# Designing a minibinder against a RecB family exonuclease

The target is a RecB family exonuclease from Methanomicrobiales, or possibly one domain of that protein. The site is a surface of helices, strands and loops that mixes charged, polar and nonpolar side chains.

Target sequence: MSAPARPSEPQFIPVSTLVRTSVCPVRVYLERHEGIVEPPEYTIAKQVGYHLGSLALSDTPSVAESETVLSIGSPQDPAGHSDPLVEGIWEEIRIVRPDIDDSMKEYLERCIAACRGLAWEEPVAADVACANRKYGISGRIDWMFGRRPALGILRATRAPTYGVWKQDRIRAAAYLLAAEEMDQLKNGGETFPSEVRIAYIPSGIVRTVAPTASDRRRLLAALRKAEAIYRGETPQAPPDAPCDRCPKQDICTRGARDPQTLFDRFFRKK

Starting binder, a miniprotein of 68 residues: RRRRRRRRRRQARQLRALARRFRALAEKGKGDEMFALLERLRKTSIPARIQRILRQFVYYQSGRRFFF

Folding the sequences together gives this model.
């Protein structure tokens, strides 16, 4: 059954959809009529990310270094003593997501600990909507940096041992393309950024990527596949689709090793 | 100087008041009014941090949070 035609709105494909399509277009197809529920870890990581400037200036300062205050006389529980920065960010999280489980505060504490003291350039813009009308791509950029021009991406995932995750290379290429039509981070004729900084919040690590021609080719292939899905075409699973970890495993009949997929690969165009 | 602490307290009170308004709209199912209020806030001097937090609340309530 074909998807219903979208009413008179421009066909903008979100960066997140392009990245998901690059991983498995069949999963994107199966999920095309479902809402997306933000994981609580992502909610937390976003709030930590927007406080990286404060965390860069914050170390484990003793009260003795700031002022001579007898914190020993405070009625604080030593086993449960709270970091004021943690409490402030947690309050923001509860406002953004009132139903968040209180147990997730421990995850917030781990992210803050990982990011404390992380060197951080103050961005010239944050939380910026962007679109590329030529390619029909839309996204929301976490940061734009001006001193060393770059886009910034917040990730709620741990950093890999080296470099960036493969899908994050595609994500970086997609954001650069989505932002191509925008004014640069700086006025006065400076070049458009060609680099993306990825902040892996749970690791407290920032990695820089400049997408390669291969990354851009993979992005454009994902764009073509996403456009086909929006037209109602049934996609083909790539050979490396992560079917063993796929949440749609129970209903998917088009996995990488399924007979129909193998037949289509040998007898039909991809 | 304690000017930064006073400013943070004022902003915290402002955030909580606005959050209550948005929550009330969400509880009544008034999604269009939440988006309209958010758009009106863009034209005010309300600090960008507060507007970002409220936008994230609205997107979370609306199910639109990953795709712009």
């Amino acid at each position: 059954m074909s998807a219903p035609a979208r009413p008179s709105e421009p066909q903008f494909i979100p960066v997140s959809t392009l990245v998901r399509t690059s991983v498995c277009p069949v999963r994107v197809y199966l999920e095309r009529h479902e809402g997306i529920v933000e994981p609580p870890e992502y909610t937390i990581a976003k709030q930590v990310g927007y406080h990286l400037g404060s965390l860069a200036l914050s170390d484990t300062p003793s009260v003795a270094e700031s002022e001579t205050v007898l914190s020993i006389g405070s009625p604080q529980d030593p086993a449960g003593h709270s970091d004021p920065l943690v409490e402030g960010i947690w309050e923001e999280i509860r406002i953004v997501r009132p139903d968040i489980d209180d147990s997730m505060k421990e995850y917030l504490e781990r992210c803050i600990a990982a990011c404390r003291g992380l060197a951080w350039e103050e961005p010239v813009a944050a939380d910026v909507a962007c679109a590329n009308r030529k390619y029909g791509i839309s996204g929301r950029i976490d940061w734009m940096f001006g001193r060393r021009p770059a886009l910034g991406i917040l990730r709620a995932t741990r950093a890999p041992t080296y470099g960036v995750w493969k899908q994050d290379r595609i994500r970086a290429a997609a954001y650069l393309l989505a932002a191509e039509e925008m004014d640069q981070l700086k006025n006065g004729g400076e070049t458009f950024p060609s680099e993306v900084r990825i902040a892996y919040i749970p690791s407290g690590i920032v990695r820089t990527v400049a997408p390669t021609a291969s990354d851009r080719r993979r992005l454009l292939a994902a764009l073509r596949k996403a456009e086909a899905i929006y037209r109602g075409e049934t996609p083909q699973a790539p050979p490396d689709a992560p079917c063993d970890r796929c949440p749609k495993q129970d209903i998917c009949t088009r996995g990488a090793r399924d007979p129909q997929t193998l037949f289509d690969r040998f007898f039909r165009k991809k | 100087r304690r000017r930064r602490r006073r400013r943070r307290r004022r902003q915290a009170r402002q955030l909580r008041a606005l959050a209550r308004r948005f929550r009330a709209l969400a509880e009544k199912g008034k999604g269009d009014e939440m988006f309209a209020l958010l758009e009106r806030l863009r034209k005010t001097s309300i600090p960008a941090r507060i507007q970002r937090i409220l936008r994230q609340f609205v997107y979370y309530q609306s199910g639109r949070r990953f795709f712009f």

The target's helices contribute Y42, K46, Q47, Y50 and the stretch from E91 to V96, its strands contribute D127 and R140, and its loops contribute E38 and R97 to D99. The binder approaches with its first helix, its third helix and a C-terminal tail.

All structures and binding effects here are computed, and none is measured in a laboratory. Each trial makes one or more replacements in the baseline, the best design up to that point.

## Trial 1: R52Y

Is the R52Y variant predicted to bind the target less well than the baseline? Yes, less well.

In the binder's third helix, R52 hydrogen-bonds to target Q47 and lies against target Y50 and D127. Tyrosine keeps Y50 but turns to target K46 and E38. The binder moves, its I53 leaves target E92 and I95, and its Q56 loses a hydrogen bond to Q47. A long, flexible cation probably suits this spot beside an aspartate better than a rigid ring does. The baseline stays.

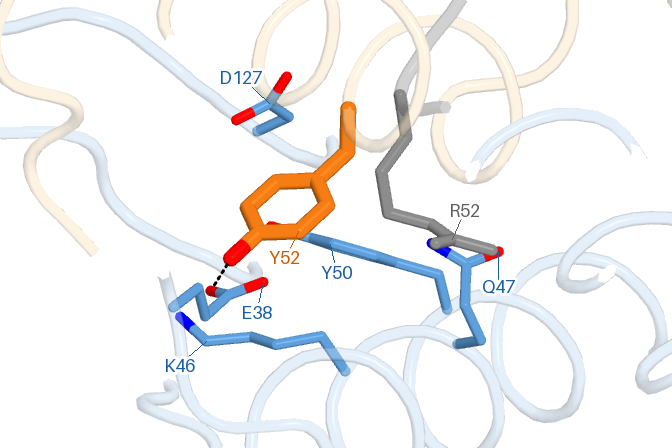
R52Y near target E38, K46, Q47, Y50 and D127, with the old binder laid onto the new pose, the old side chain in gray, the new one in orange and target residues in blue. In every panel, a dashed line is a polar contact in that particular model; the text counts only contacts that most of the models share.

## Trial 2: R55A

Is R55A likely to make the binder stickier toward the target? No, likely less sticky.

Binder R55, also in the third helix, forms a salt bridge with target D127 and rests against target R140, despite their shared positive charge. Alanine reaches neither. The binder resettles, and its R52 and Q56 both let go of target Q47. The salt bridge appears to be worth more than any relief from repulsion, so R55 is kept.

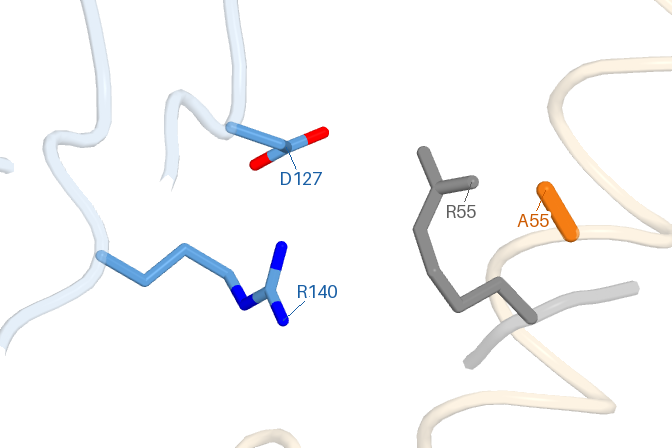
R55A with target D127 and R140.

## Trial 3: Y60Q + F68T

What is the predicted consequence of Y60Q + F68T for target engagement? Probably much weaker engagement.

Binder Y60, in the third helix, leans on target R97 and D99 and hydrogen-bonds to both. Glutamine retains only a contact with R97. At the binder's tip, F68 merely grazes the target, whereas threonine makes a backbone hydrogen bond to target S16. The binder shifts and its I53 leaves target E92 and I95. Losing the tyrosine's bonds is a plausible cause, but the two replacements cannot be separated, and neither is kept.

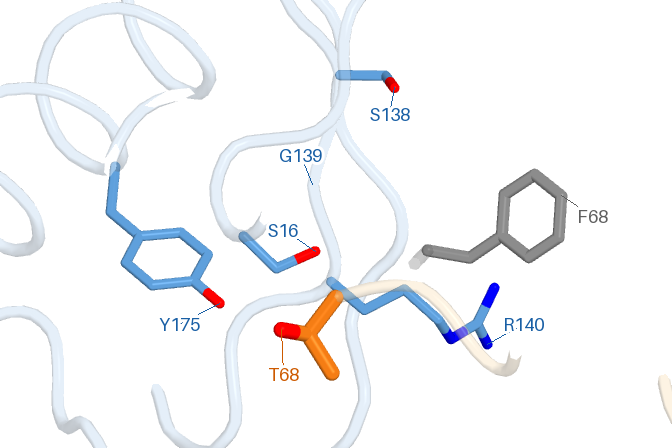
F68T with target S16, R140 and Y175 among the nearby residues.

## Trial 4: S62N + F68S

Is the S62N + F68S variant expected to bind less well than the baseline? No, it is expected to bind better.

Binder position 62, in the third helix, has no lasting contact with the target as either serine or asparagine. At the tip, serine replaces a loosely placed phenylalanine and brushes target S16, R140 and Y175. The binder adjusts its position, and its R65 leaves target E38. A small polar residue may suit those polar neighbours, but the contacts do not explain the gain or assign it to either replacement. Both enter the baseline.

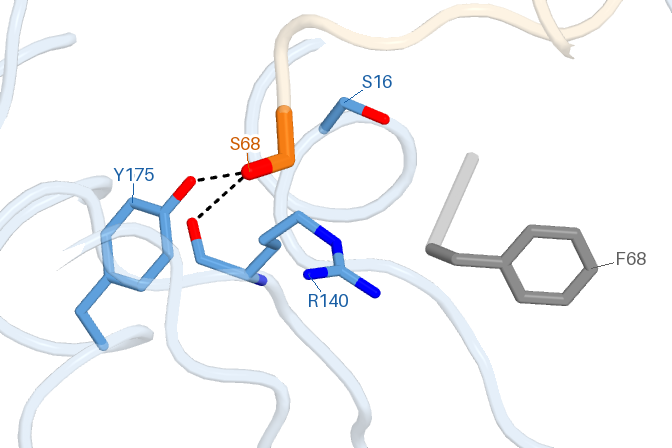
F68S near target S16, R140 and Y175, with the old binder laid onto the new pose.

## Trial 5: L15F

Is L15F likely to make the binder stickier? No, likely far less sticky.

L15, in the binder's first helix, makes a nonpolar contact with target I95. With phenylalanine, the prediction finds no reliable placement for the binder, so there are no new contacts to interpret. The ring may be too bulky for the space leucine fills. L15 stays.

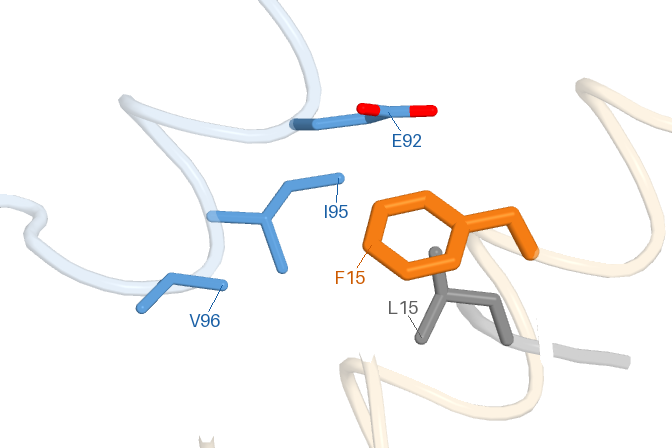
L15F with target E92, I95 and V96.

## Trial 6: F66T

How is F66T predicted to affect target engagement? It probably strengthens it.

In the starting design, F66 in the binder's tail touches several target residues, but in the present baseline it holds none consistently. Threonine hydrogen-bonds to target E38 through both its backbone and its side chain. An underused nonpolar ring thus gives way to a hydroxyl that can pair with a carboxylate, which probably helps anchor the tail. F66T joins the baseline.

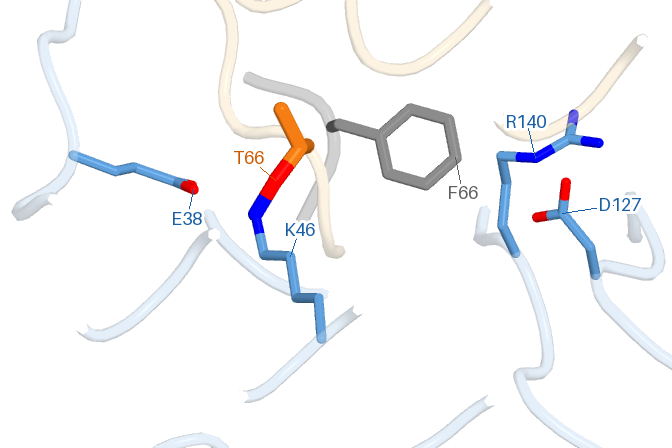
F66T with target E38, K46, D127 and R140.

## Trial 7: I53Y

Does the I53Y variant bind less well than the baseline in the prediction? Yes, far less well.

Binder I53, in the third helix, nestles against target E92 and I95. With tyrosine there, no trustworthy complex emerges. As at binder position 15, an aromatic ring may crowd the target helix that a compact aliphatic side chain fits against. The replacement is dropped.

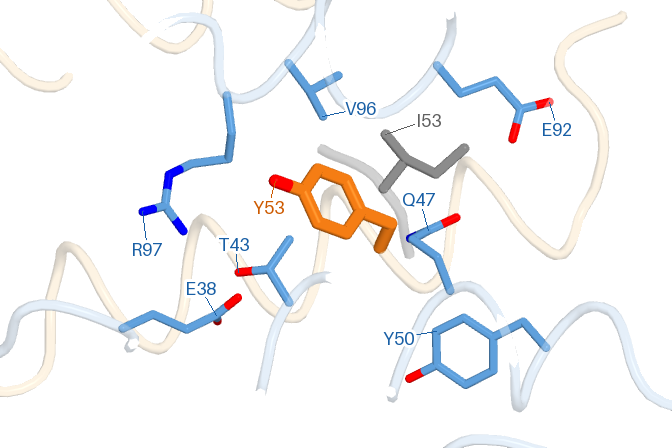
I53Y with surrounding target residues, including Q47, Y50, E92 and V96.

## Trial 8: Q61N

Is Q61N likely to give a stickier binder? No, likely a much less sticky one.

Q61, in the binder's third helix, only skims target P98, and the shorter asparagine only skims target V96. Yet the binder moves: its I53 loses target I95, its F57 loses P98, and its Y60 loses the hydrogen bond to D99. The slight contacts at position 61 do not account for this. Asparagine favors helices less than glutamine does and may disturb this one. Q61 is retained.

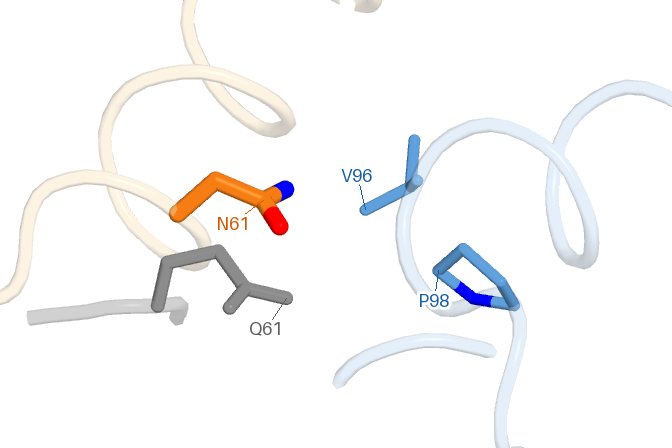
Q61N with target V96 and P98.

## Trial 9: R52F

What does the prediction say R52F does to target engagement? Probably much weaker engagement.

Phenylalanine gives up binder R52's hydrogen bond to target Q47 and its contact with target D127, settling among target Y42, T43, K46 and Y50. As with tyrosine, the binder is displaced, its I53 leaves target E92 and I95, and its Q56 releases Q47. Both rings find new partners, apparently at the expense of the third helix's fit. Arginine stays.

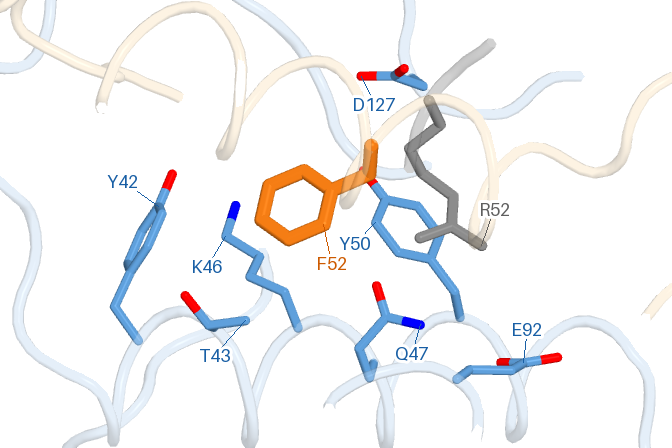
R52F with target residues including Y42, T43, K46, Q47, Y50 and D127.

## Trial 10: S68R

Is the S68R variant modelled as binding less well than the baseline? Yes, less well.

In the current baseline, the binder's terminal S68 hydrogen-bonds to target Y175 and to the backbones of target S16 and R140. Arginine keeps only a backbone hydrogen bond to Y175 and brings its positive charge close to R140. Lost bonds and repulsion are both plausible costs. S68 is kept.

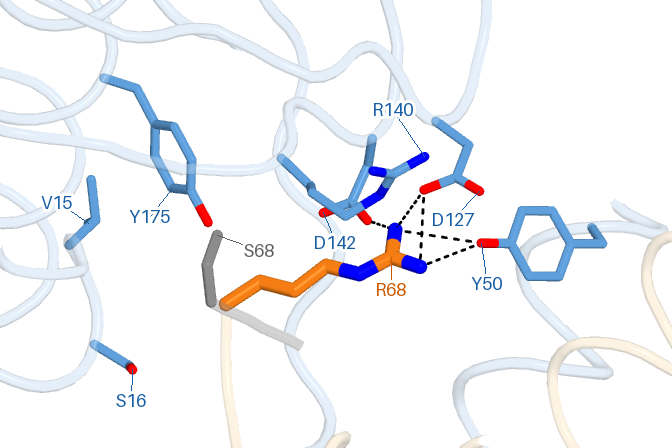
S68R with target residues including S16, R140 and Y175.

## Trial 11: I53V + Y59K

Is I53V + Y59K likely to make the binder stickier? No, likely far less sticky.

Both positions lie in the binder's third helix. Valine preserves isoleucine's contacts with target E92 and I95. Y59 lightly touches target R140, whereas lysine finds no stable partner. The binder shifts and its Y60 loses the hydrogen bond to target R97. A looser fit at 53 or an added positive charge near R140 could be responsible, but these modest contact changes do not settle it. Neither replacement is kept.

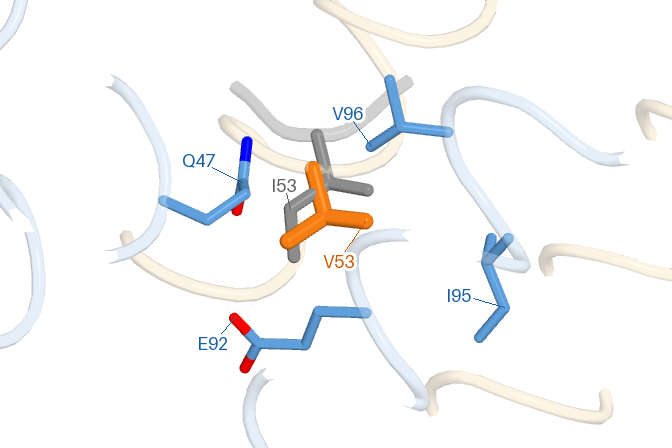
I53V with target Q47, E92, I95 and V96.

## Trial 12: R55L

What change in target engagement is expected from R55L? Probably a large weakening.

Like alanine, leucine at binder position 55 loses the salt bridge to target D127 and the contact with target R140. The binder moves, bringing its Q56 against target Y50. Since a larger nonpolar side chain is no remedy, the position seems to need arginine's charge and reach. The baseline is unchanged.

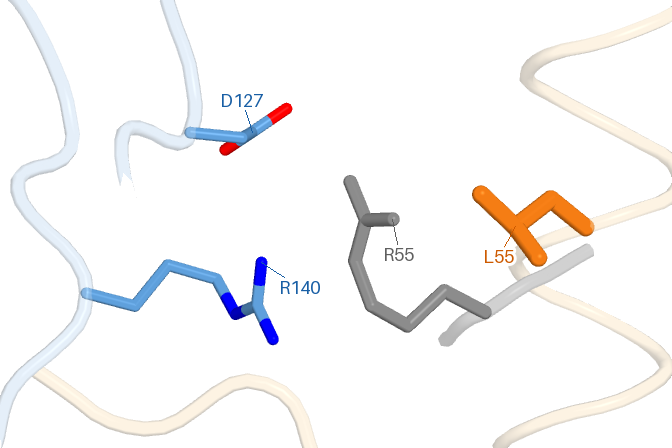
R55L with target D127 and R140.

## Trial 13: F67D

Is the F67D variant predicted to bind less well than the baseline? No, it is predicted to bind better.

F67, in the binder's tail, lies against target K46 and L154. Aspartate instead touches target Y42, and binder S68 gains a backbone hydrogen bond to target R140. Like charges also draw close, binder D67 to target E38 and binder R55 to target K46, so the contacts explain the gain only in part. The tail may simply sit better without the ring. F67D is carried forward.

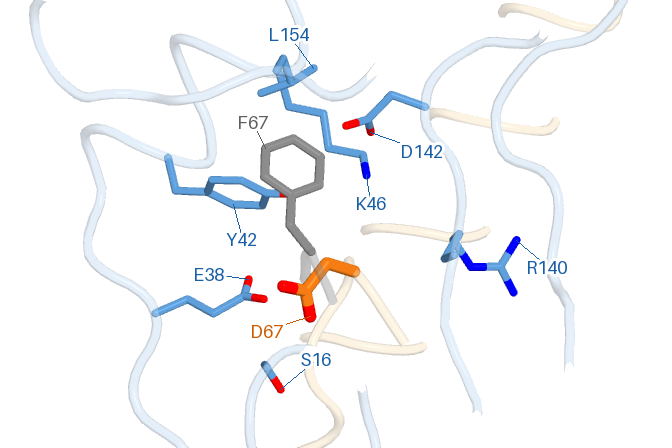
F67D with target residues including E38, Y42, K46, R140 and L154.

## Trial 14: A48Q

Is A48Q likely to make the binder stickier? No, stickiness is likely about unchanged.

Position 48 in the binder's third helix makes no sustained contact with the target as alanine or as glutamine, which probably explains the tolerance. Binder D67 loses its contact with target Y42 at no evident cost. With nothing gained, A48 stays.

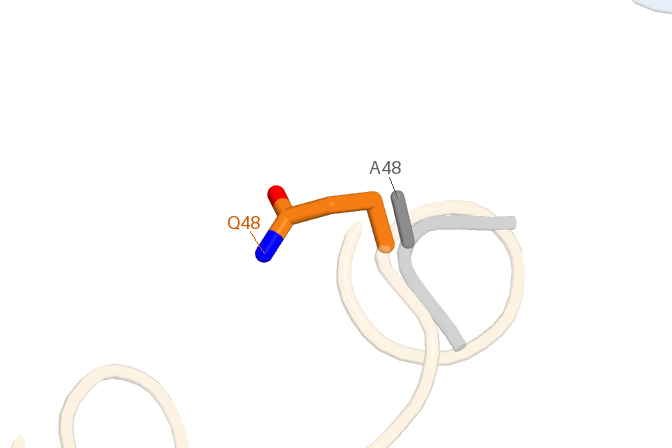
A48Q, with no target residue close enough to be drawn.

## Trial 15: R16N

What is the predicted effect of R16N on target engagement? Probably little or no change.

R16, in the binder's first helix, forms a salt bridge with target E91, while asparagine only grazes target I95. Binder A19 also loses I95, and binder D67 loses target Y42. Unlike the salt bridge at binder position 55, this one seems dispensable, perhaps because water competes well for it. The baseline keeps R16.

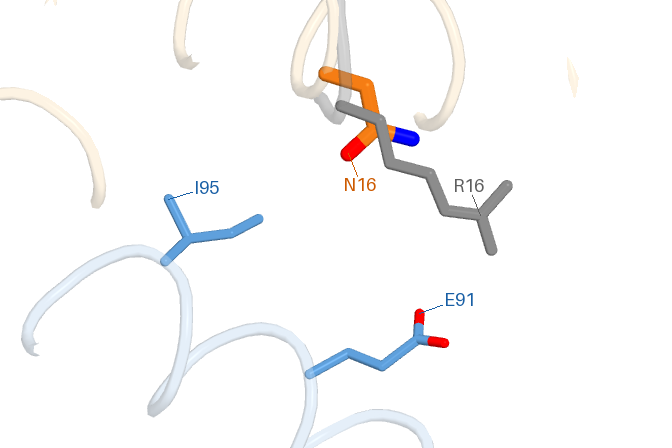
R16N with target E91 and I95.

## Trial 16: I53V + Q56N

Is the I53V + Q56N variant expected to bind less well than the baseline? Yes, far less well.

Valine at binder position 53 keeps the same partners, target E92, I95 and V96. One helical turn along, binder Q56 hydrogen-bonds to target Q47 and touches K46 and V96. The shorter asparagine keeps V96 but bonds to target Y50 instead, and binder S68 loses its backbone bond to target R140. Losing Q47 may matter, but I53V appears in both of the poorly performing pairs that test it and is never tried alone, so the cause remains open. Both are discarded.

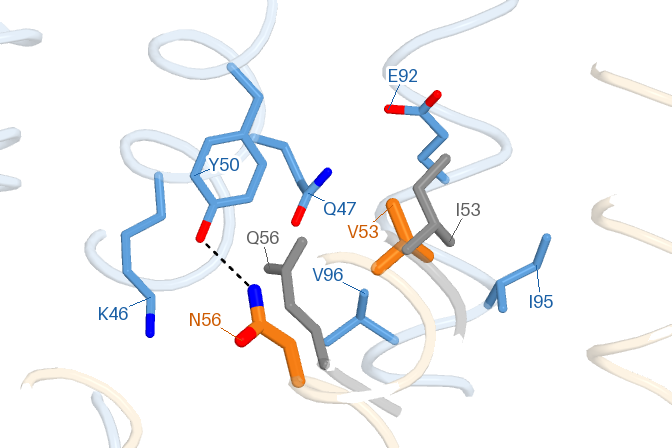
I53V + Q56N with target K46, Q47, Y50, E92, I95 and V96.

## Trial 17: A19L + R55D

Is A19L + R55D likely to increase the binder's stickiness? No, it likely reduces it greatly.

A19, in the binder's first helix, sits against target I95, and binder R55 pairs with target D127. The variant cannot be placed on the target with any confidence. Aspartate would turn attraction to D127 into repulsion, in keeping with the other losses at 55, and leucine might crowd I95. Their shares are unknown, and neither is kept.

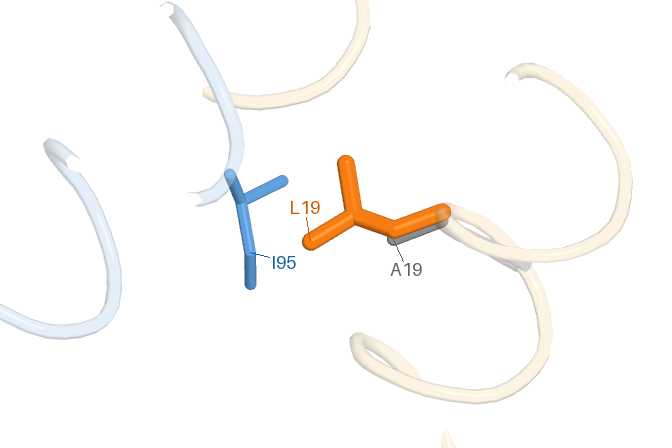
A19L near target I95, with the variant laid onto the earlier design's pose.

## Trial 18: Q56L + D67Y

What is Q56L + D67Y predicted to do to target engagement? Probably weaken it sharply.

Leucine at binder position 56 touches a broader patch, including target T43, Y50 and I93, but cannot hydrogen-bond to target Q47. Tyrosine in the binder's tail spreads over target I36, E38, P39 and Y42. The binder repositions, its L15 and A19 leave target I95, and target E91 pairs with binder R49 in place of R16. The added local contact seems to cost the overall fit, though neither replacement can be singled out. The baseline stands.

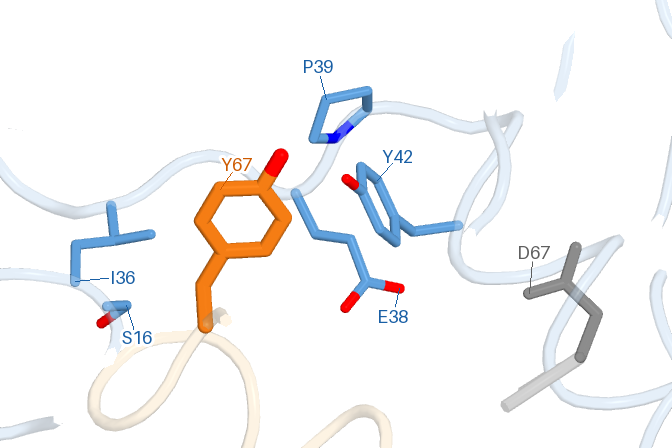
D67Y near target S16, I36, E38, P39 and Y42, with the old binder laid onto the new pose.

## The resulting design

The best design is the baseline from trial 13, carrying S62N + F66T + F67D + F68S. It is predicted to bind far better than the starting design, and its interface is modelled with confidence.

Final sequence: RRRRRRRRRRQARQLRALARRFRALAEKGKGDEMFALLERLRKTSIPARIQRILRQFVYYQNGRRTDS

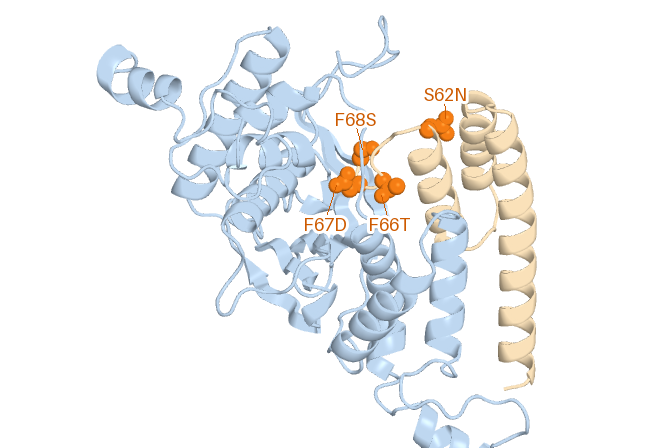
The whole final complex, with the target in pale blue, the binder in pale orange and the side chains that differ from the start as orange spheres.

## What this target wants from a binder

The predictions favor a binder whose third helix carries most of the interface. Binder R55 supplies a long positive side chain for target D127, and R52 fits beside target Y50 and D127 better than either ring tried. Binder Q56 bonds to target Q47 and Y60 to target R97 and D99, though both are changed only in pairs. Binder Q61 is worth keeping despite its slight contact.

Against target I95 and V96, the predictions favor modest aliphatic side chains, with binder L15, A19 and I53 meeting I95 and I53 also meeting V96. Binder F57 on target V96 and P98, and R49 paired with target E92, are present but untested. Positions 16 and 48 each tolerate the polar replacement tried.

In the tail, the predictions favor small polar residues over phenylalanines: binder T66 bonding to target E38, D67 beside target Y42, and S68 near target R140. They disfavor aromatic rings at binder positions 15, 52 and 53, loss of the positive charge at 55, and arginine at 68.